Fitting a nanobody to a charged helical surface

A helical surface that mixes charged side chains with a few leucines poses an awkward chemical problem. Water already serves the charges well, so a binder has to cover the greasy patches while compensating any polar group it buries. The target here, a PD-(D/E)XK nuclease family transposase from Desulfotomaculaceae, offers such a surface.

Target sequence: MLYLNNLEGKEMEAIAMENPGIKKALTIEQIFLKDKKERRLYELREKAYRDELSALAGARAEGEARGEARGRQEAICKYLEARFGDASLGLQEKVRQYNELEKLDMLINKIYTAASLEEAGAIINGI

Starting nanobody: QVQLQESGGGLVQPGGSLRLSCAASGSVDSILAMGWYRQAPGKQREQVATINKRGKAYYADSVKGRFTISRDNAKNTVYLQMNSLKPEDTAVYYCNAQYNDSSGDWKQSWGQGTQVTVSS

Here is the predicted structure of the unmutated complex.
């Protein structure tokens, strides 16, 4: 809204000088527009403040979800290490790429059923 | 796909040394870990040494202190330096890579193997 005040004012001023009735109407309209601009600026400022608060809350919620995902990733990786040893290191890196809590919870429920590293890989691929 | 080519195997006397190399090609940015396995006649394939993409190395107990795995990121190559070799180290040594395929699925790729023979 930075540069809306230039051309319209000149055009209306020229018309108003040629017609008294239009001149009176333009004066009233200019007062109304000034009040409307001030009200709009206030409303935009309030919206920006509320939008900022919402963005901060969203960022915090995302940080908490990421922390829970990391905890689940580490639990699965510790299981793979205990069960399959160092042979599972690549699969552990794969698990760390999953960040969705629903998928990680599904893995926790299924991964102990794997009889081999290949079966663990198939389970992890399937989520 | 990831393709692997081993080299460096051979015949050596007990107490000797060998250095194995494994060059990776193809989708090398998708590699999650690389390592060495070995299989002696009549035995199951066993893990020897593995290095993850963060550079941390892991070893089977039977080779700790004698074998060292390392990687050259510029050449996409891993090495296995084998010192103080014993007859029980005789096996075909296979390079392995764990990687994400083009569908995002975890897969393994294996080299053709290189023979290491330790005998007096």
């Amino acid at each position: 809204m930075l540069y809306l005040n230039n051309l319209e004012g000149k055009e209306m001023e020229a018309i108003a000088m040629e017609n008294p009735g239009i001149k009176k109407a333009l004066t009233i309209e200019q007062i109304f527009l000034k009040d409307k601009k001030e009200r709009r600026l206030y409303e935009l400022r309030e919206k920006a403040y509320r939008d900022e608060l919402s963005a901060l809350a969203g960022a915090r919620a995302e940080g908490e979800a990421r922390g829970e995902a990391r905890g689940r990733q580490e639990a699965i990786c510790k299981y793979l290490e205990a069960r399959f040893g160092d042979a599972s290191l690549g699969l552990q890196e794969k698990v760390r790429q999953y960040n969705e809590l629903e998928k990680l919870d599904m893995l926790i429920n299924k991964i102990y059923t794997a009889a081999s590293l290949e079966e663990a890989g198939a389970i992890i691929n399937g989520i | 796909q990831v393709q692997l080519q081993e080299s460096g195997g051979g015949l050596v006397q007990p107490g000797g040394s060998l250095r194995l190399s494994c060059a990776a090609s193809g989708s090398v940015d998708s590699i999650l870990a690389m390592g060495w396995y070995r299989q002696a006649p009549g035995k199951q394939r066993e893990q020897v040494a593995t290095i993850n993409k963060r550079g941390k190395a892991y070893y089977a107990d039977s080779v700790k202190g004698r074998f060292t795995i390392s990687r050259d990121n510029a050449k996409n190559t891993v090495y296995l330096q084998m010192n103080s070799l014993k007859p029980e180290d005789t096996a075909v040594y296979y390079c392995n890579a764990q990687y994400n395929d083009s569908s995002g699925d975890w897969k393994q790729s294996w080299g053709q193997g290189t023979q290491v023979t330790v005998s007096s």

Residues are numbered sequentially along each chain, without an antibody numbering scheme. Every structure and outcome below is a computational prediction, untested in the laboratory.

At the start, the nanobody's CDR1 and CDR2 loops lie over the target's stretch from D86 to K94, while CDR3 reaches across to target residues L117 through N125. Each variant is compared with the parent sequence, meaning the best design up to that point. All substitutions are in the binder.

What does V28→I/G104→N do? V28 in CDR1 has no steady contact with the target, and G104 in CDR3 hydrogen-bonds through its backbone to target K94.

Result: The modelled interface improves, and this becomes the parent sequence. I28 makes no lasting contact and N104 keeps the backbone bond. The gain appears at binder N52, which now touches target L89 and hydrogen-bonds to E93. The effect may be indirect, and neither substitution can be credited alone.

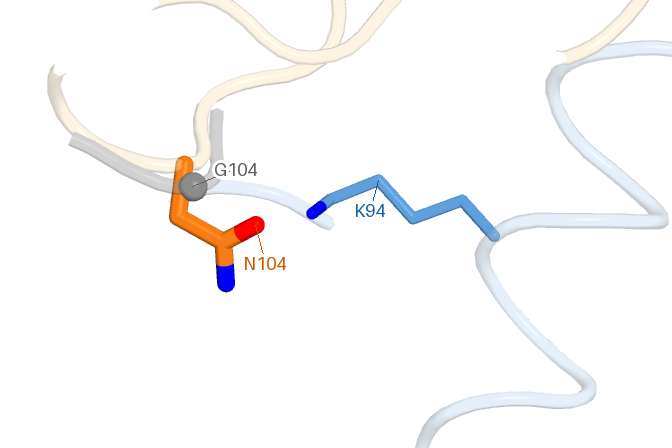
G104→N beside target K94, with the old side chain gray, the new one orange and the target blue. Each close-up shows one of several predicted models, with close polar atoms joined by dashes; some don't hold up in repeat predictions, and the text doesn't count them.

How does D105→N/K107→R compare? Both are in CDR3, where D105 rests against target N125 and K107 has no consistent partner.

Result: The ranking is about the same, so the parent stays. N105 still meets N125, R107 only grazes it, and binder L32 picks up contact with target K94.

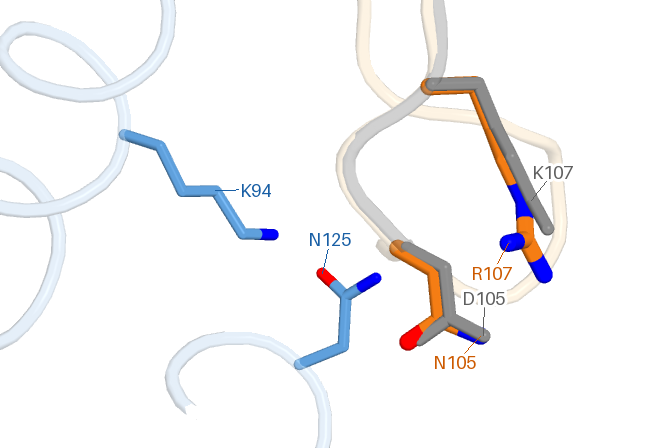
D105→N/K107→R with target K94 and N125.

What happens with W106→V? This CDR3 tryptophan lies against target L91, K94, L117 and G121, and its backbone hydrogen-bonds to N125.

Result: Binding is predicted to weaken sharply, and the variant is dropped. No reliable binding arrangement emerges. Valine is also hydrophobic, but probably far too small to replace a broad ring that bridges two stretches of the target.

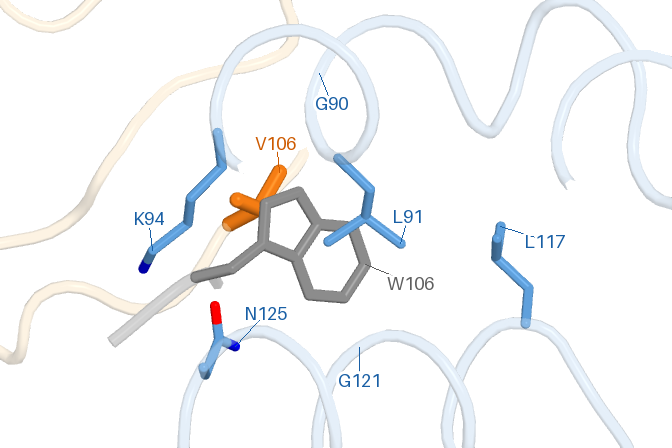
W106→V with target G90, L91, K94, L117, G121 and N125.

And Q98→T? In CDR3, Q98 sits against target G90 and hydrogen-bonds to the backbone of A87, G90 and L91.

Result: The variant ranks far lower, with no trustworthy model of the complex, and the parent stands. Glutamine's amide can both donate and accept hydrogen bonds at the end of a long arm. The shorter, branched threonine likely cannot reach the same backbone groups.

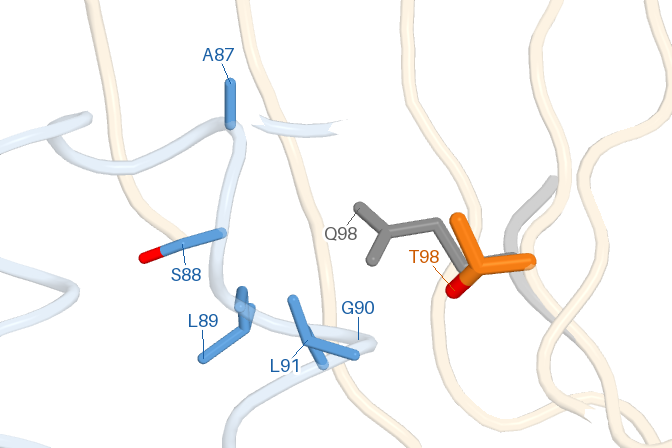
Q98→T with target A87, S88, L89, G90 and L91.

What follows from A33→P/N52→V? A33 in CDR1 touches target L89, while N52 in CDR2 contacts L89 and hydrogen-bonds to E93.

Result: The modelled interface deteriorates, and the pair is discarded. P33 touches L89 and G90, but V52 only brushes L89 and has no side-chain group to bond with E93. Binder R54 loses its salt bridge to E93, and Q98 its bond to target L91. Either the missing amide or proline's constraint on the loop could be responsible.

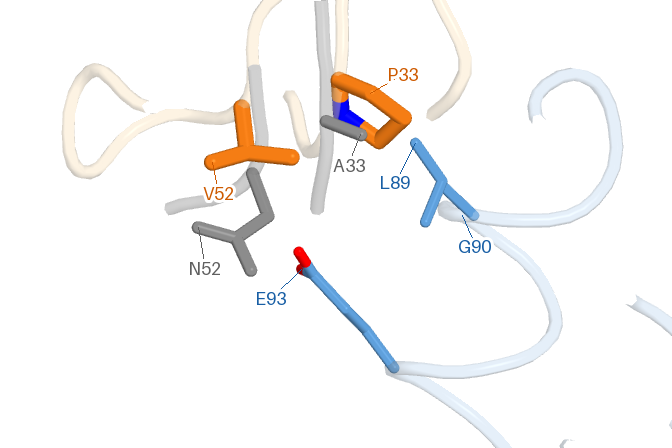
A33→P/N52→V with target L89, G90 and E93.

How about N52→Y/N100→V? N52 again starts against target L89 and E93, and N100 in CDR3 hydrogen-bonds to target K94 and Q97.

Result: This pair is predicted to weaken binding greatly and is not kept. Y52 touches L89 but bonds to the backbone of target D86 instead of to E93, and V100 has no steady contact. Binder T50 and Q98 also lose packing. Removing two hydrogen-bonding amides plausibly lets the nanobody shift, though their separate costs are unknown.

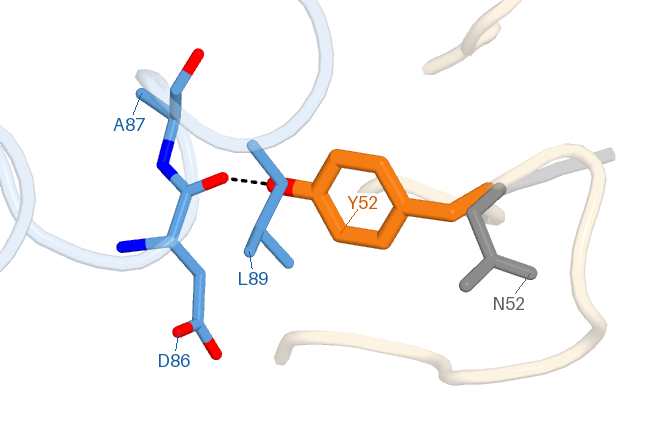
N52→Y with target D86, A87 and L89, the old binder overlaid on the new pose.

What is the effect of N104→Y? At this stage N104 meets target K94 through a backbone hydrogen bond.

Result: It ranks lower, so asparagine stays. Y104 keeps that bond, and binder L32 gains contact with K94. The contacts do not explain the decline.

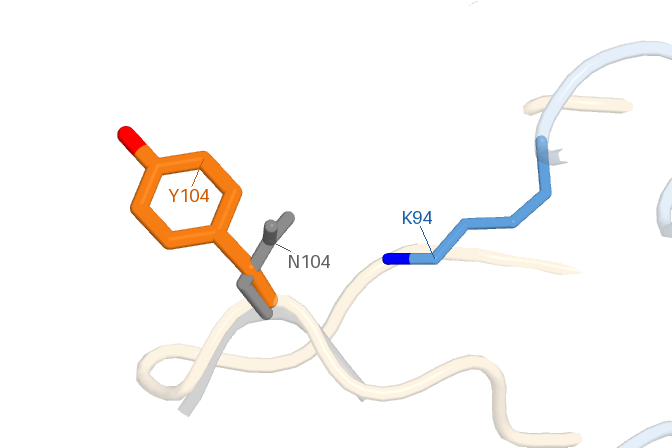
N104→Y beside target K94.

What does D105→N do by itself? It removes the negative charge from the residue lying against target N125.

Result: The modelled interface is essentially unchanged, as is the parent sequence. N105 makes the same contact, which suggests that the charge matters little here.

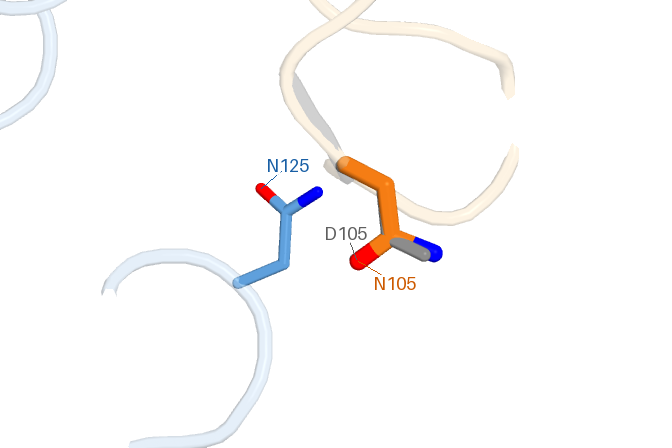
D105→N beside target N125.

And D29→S/D105→N together? D29 in CDR1 has no persistent target contact, and D105 still rests on target N125.

Result: The pair is predicted to strengthen binding and is carried forward. S29 has no steady contact either, and N105 stays on N125. Binder N104 adds a side-chain hydrogen bond to target K94, and binder K53 meets E93, while N52 leaves L89. Since D105→N alone was neutral, D29→S probably matters, alone or in combination. Shedding negative charge may suit this acid-rich site.

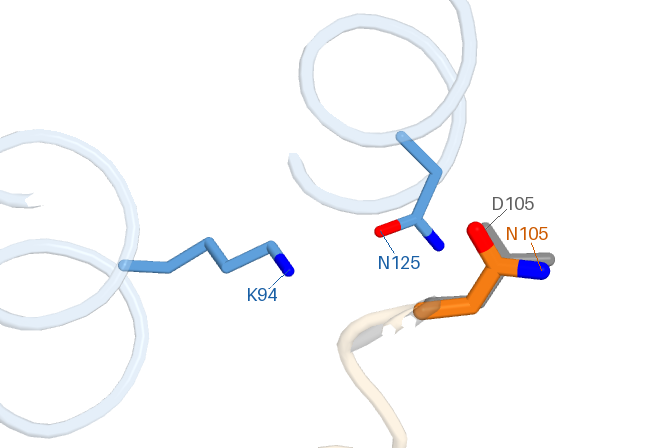
D105→N with target K94 and N125.

What comes of Y58→G? This CDR2 tyrosine lies against target L89, and glycine removes its side chain entirely.

Result: The variant ranks higher and becomes the parent sequence. G58 scarcely touches target D86 and L89, but its neighbors rearrange. Binder K56 reaches L89, R54 packs against E93 as K53 withdraws, and framework Q47 moves from D86 to A87. Losing the ring may give the loop room or flexibility to settle against the helix.

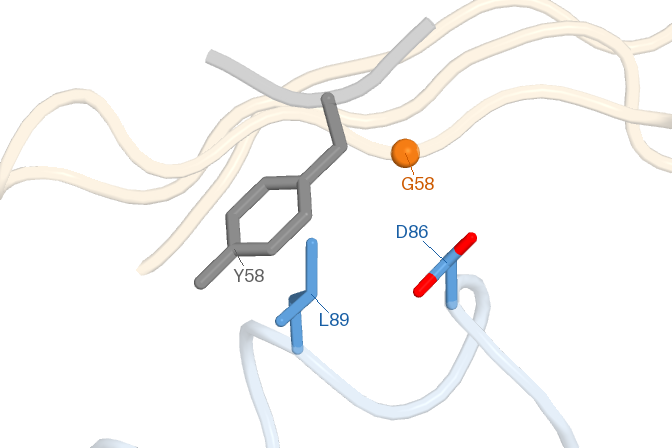
Y58→G with target D86 and L89.

How does N52→K fare? N52 sits against target E93 and hydrogen-bonds to it.

Result: The modelled interface deteriorates, and N52 is retained. K52 touches L89 and forms a salt bridge with E93, but it also comes close to the positive target R96. Binder R54, which had both that bridge and that like-charged neighbor, loses them. The lysine seems to displace an existing partner while giving up asparagine's hydrogen bond.

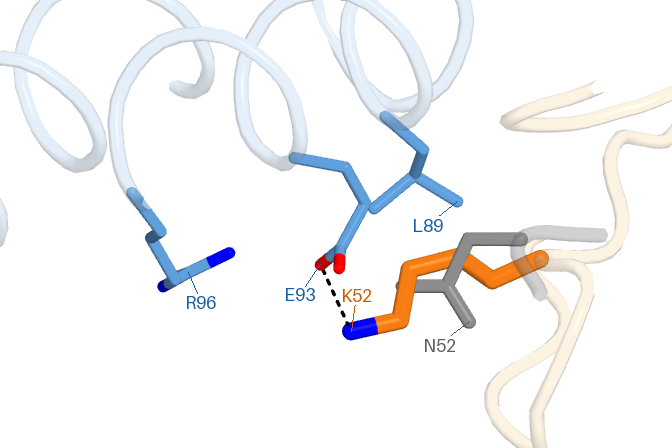
N52→K with target L89, E93 and R96.

What about Y59→W? Y59 in CDR2 uses its backbone to hydrogen-bond to target D86.

Result: The ranking hardly moves, and the parent keeps tyrosine. W59 makes only glancing contact with D86, so the backbone bond may contribute little.

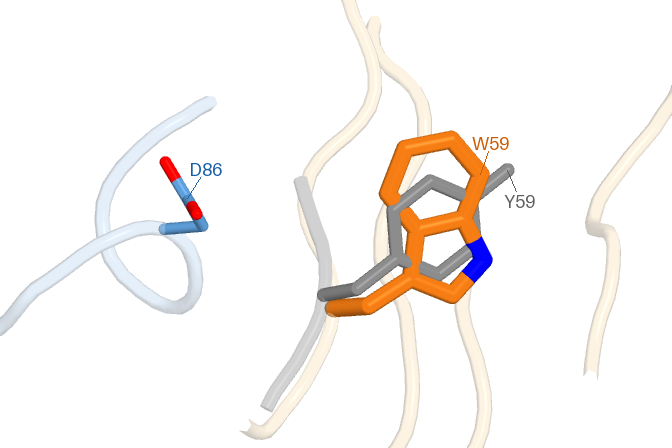
Y59→W beside target D86.

Where does G58→N/N105→Q lead? G58 just skims target D86 and L89, and N105 rests against target N125.

Result: Binding is predicted to weaken, so neither is adopted. N58 contacts D86 and Q105 remains on N125. Binder A33, N52 and K53 gain contacts, but Q47, T50 and R54 lose packing against target A87, L89 and E93, respectively. A side chain at 58 may disturb the fit, although Q105 could share the blame.

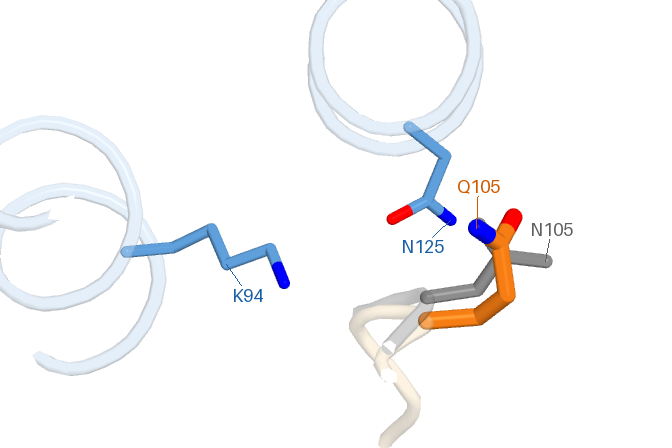
N105→Q with target K94 and N125.

What does G58→Y/N104→G do? It restores two starting residues, where G58 lightly touches target D86 and L89, and N104 bonds to target K94 through both backbone and side chain.

Result: This variant ranks lower and is set aside. Y58 covers D86 and L89, but binder Q47 loses target A87 and K56 loses L89, undoing contacts that arrived with glycine. G104 keeps only the backbone bond. Both substitutions plausibly contribute.

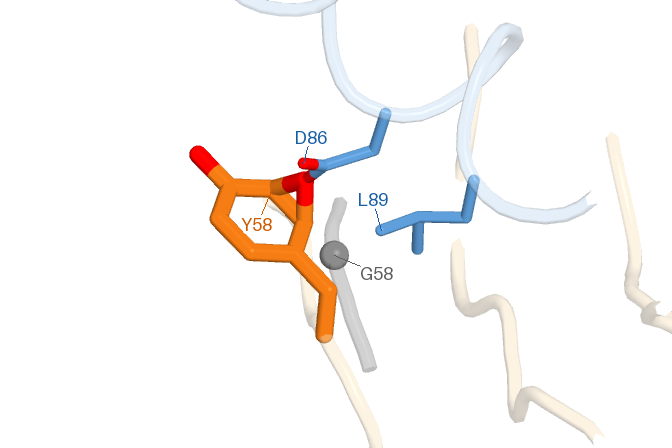
G58→Y with target D86 and L89.

What happens with L32→V/N104→D? L32 in CDR1 lies across target G90, E93 and K94, and N104 holds K94 by backbone and side-chain hydrogen bonds.

Result: The modelled interface deteriorates, leaving the parent in place. D104 keeps the backbone bond and forms a salt bridge with K94. However, the shorter V32 no longer reaches that lysine, binder N100 loses its grip on it, and R54 loses packing against E93. The new charge pair apparently cannot offset these losses, whichever substitution causes them.

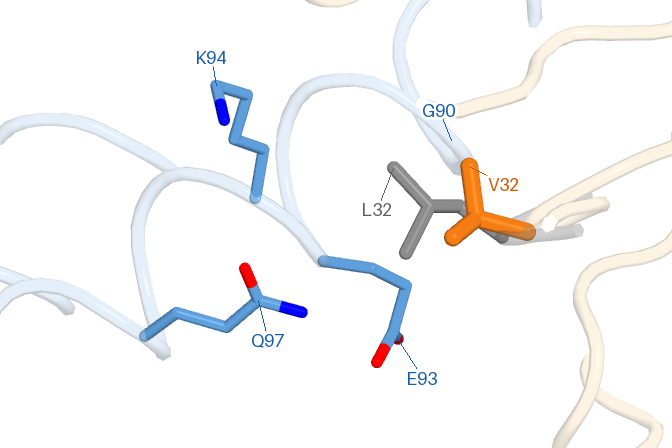
L32→V with target G90, E93, K94 and Q97.

The best design overall carries V28→I/D29→S/Y58→G/G104→N/D105→N. It ranks far higher than the start, and its interface is predicted with confidence.

Final nanobody: QVQLQESGGGLVQPGGSLRLSCAASGSISSILAMGWYRQAPGKQREQVATINKRGKAGYADSVKGRFTISRDNAKNTVYLQMNSLKPEDTAVYYCNAQYNDSSNNWKQSWGQGTQVTVSS

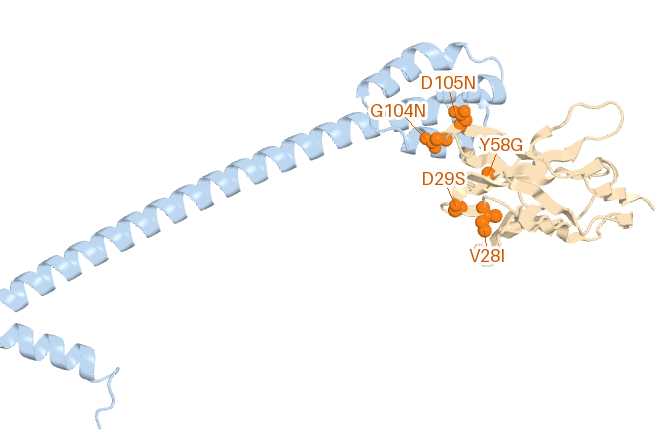
The final complex, with the target pale blue, the binder pale orange and side chains that differ from the start as orange spheres.

For this target, the predictions most clearly favor two CDR3 anchors: a broad aromatic at binder position 106, over target L91, K94 and L117, and a long amide at 98 to reach the backbone around target A87 to L91. Shortening either is computed to be very costly.

Around them, the models favor neutral hydrogen-bonding partners for the target's charges, with binder N52 at E93 and binder N100 and N104 at K94. Binder R54 supplies a salt bridge to E93, and L32 covers G90, E93 and K94, though the evidence for L32 and N100 comes from paired substitutions. Glycine is preferred at 58, and serine over aspartate at 29, at least alongside N105. The predictions argue against bulky rings at 58 or 104, and against adding a salt bridge where an asparagine already serves: both variants that do so lose other contacts and rank lower.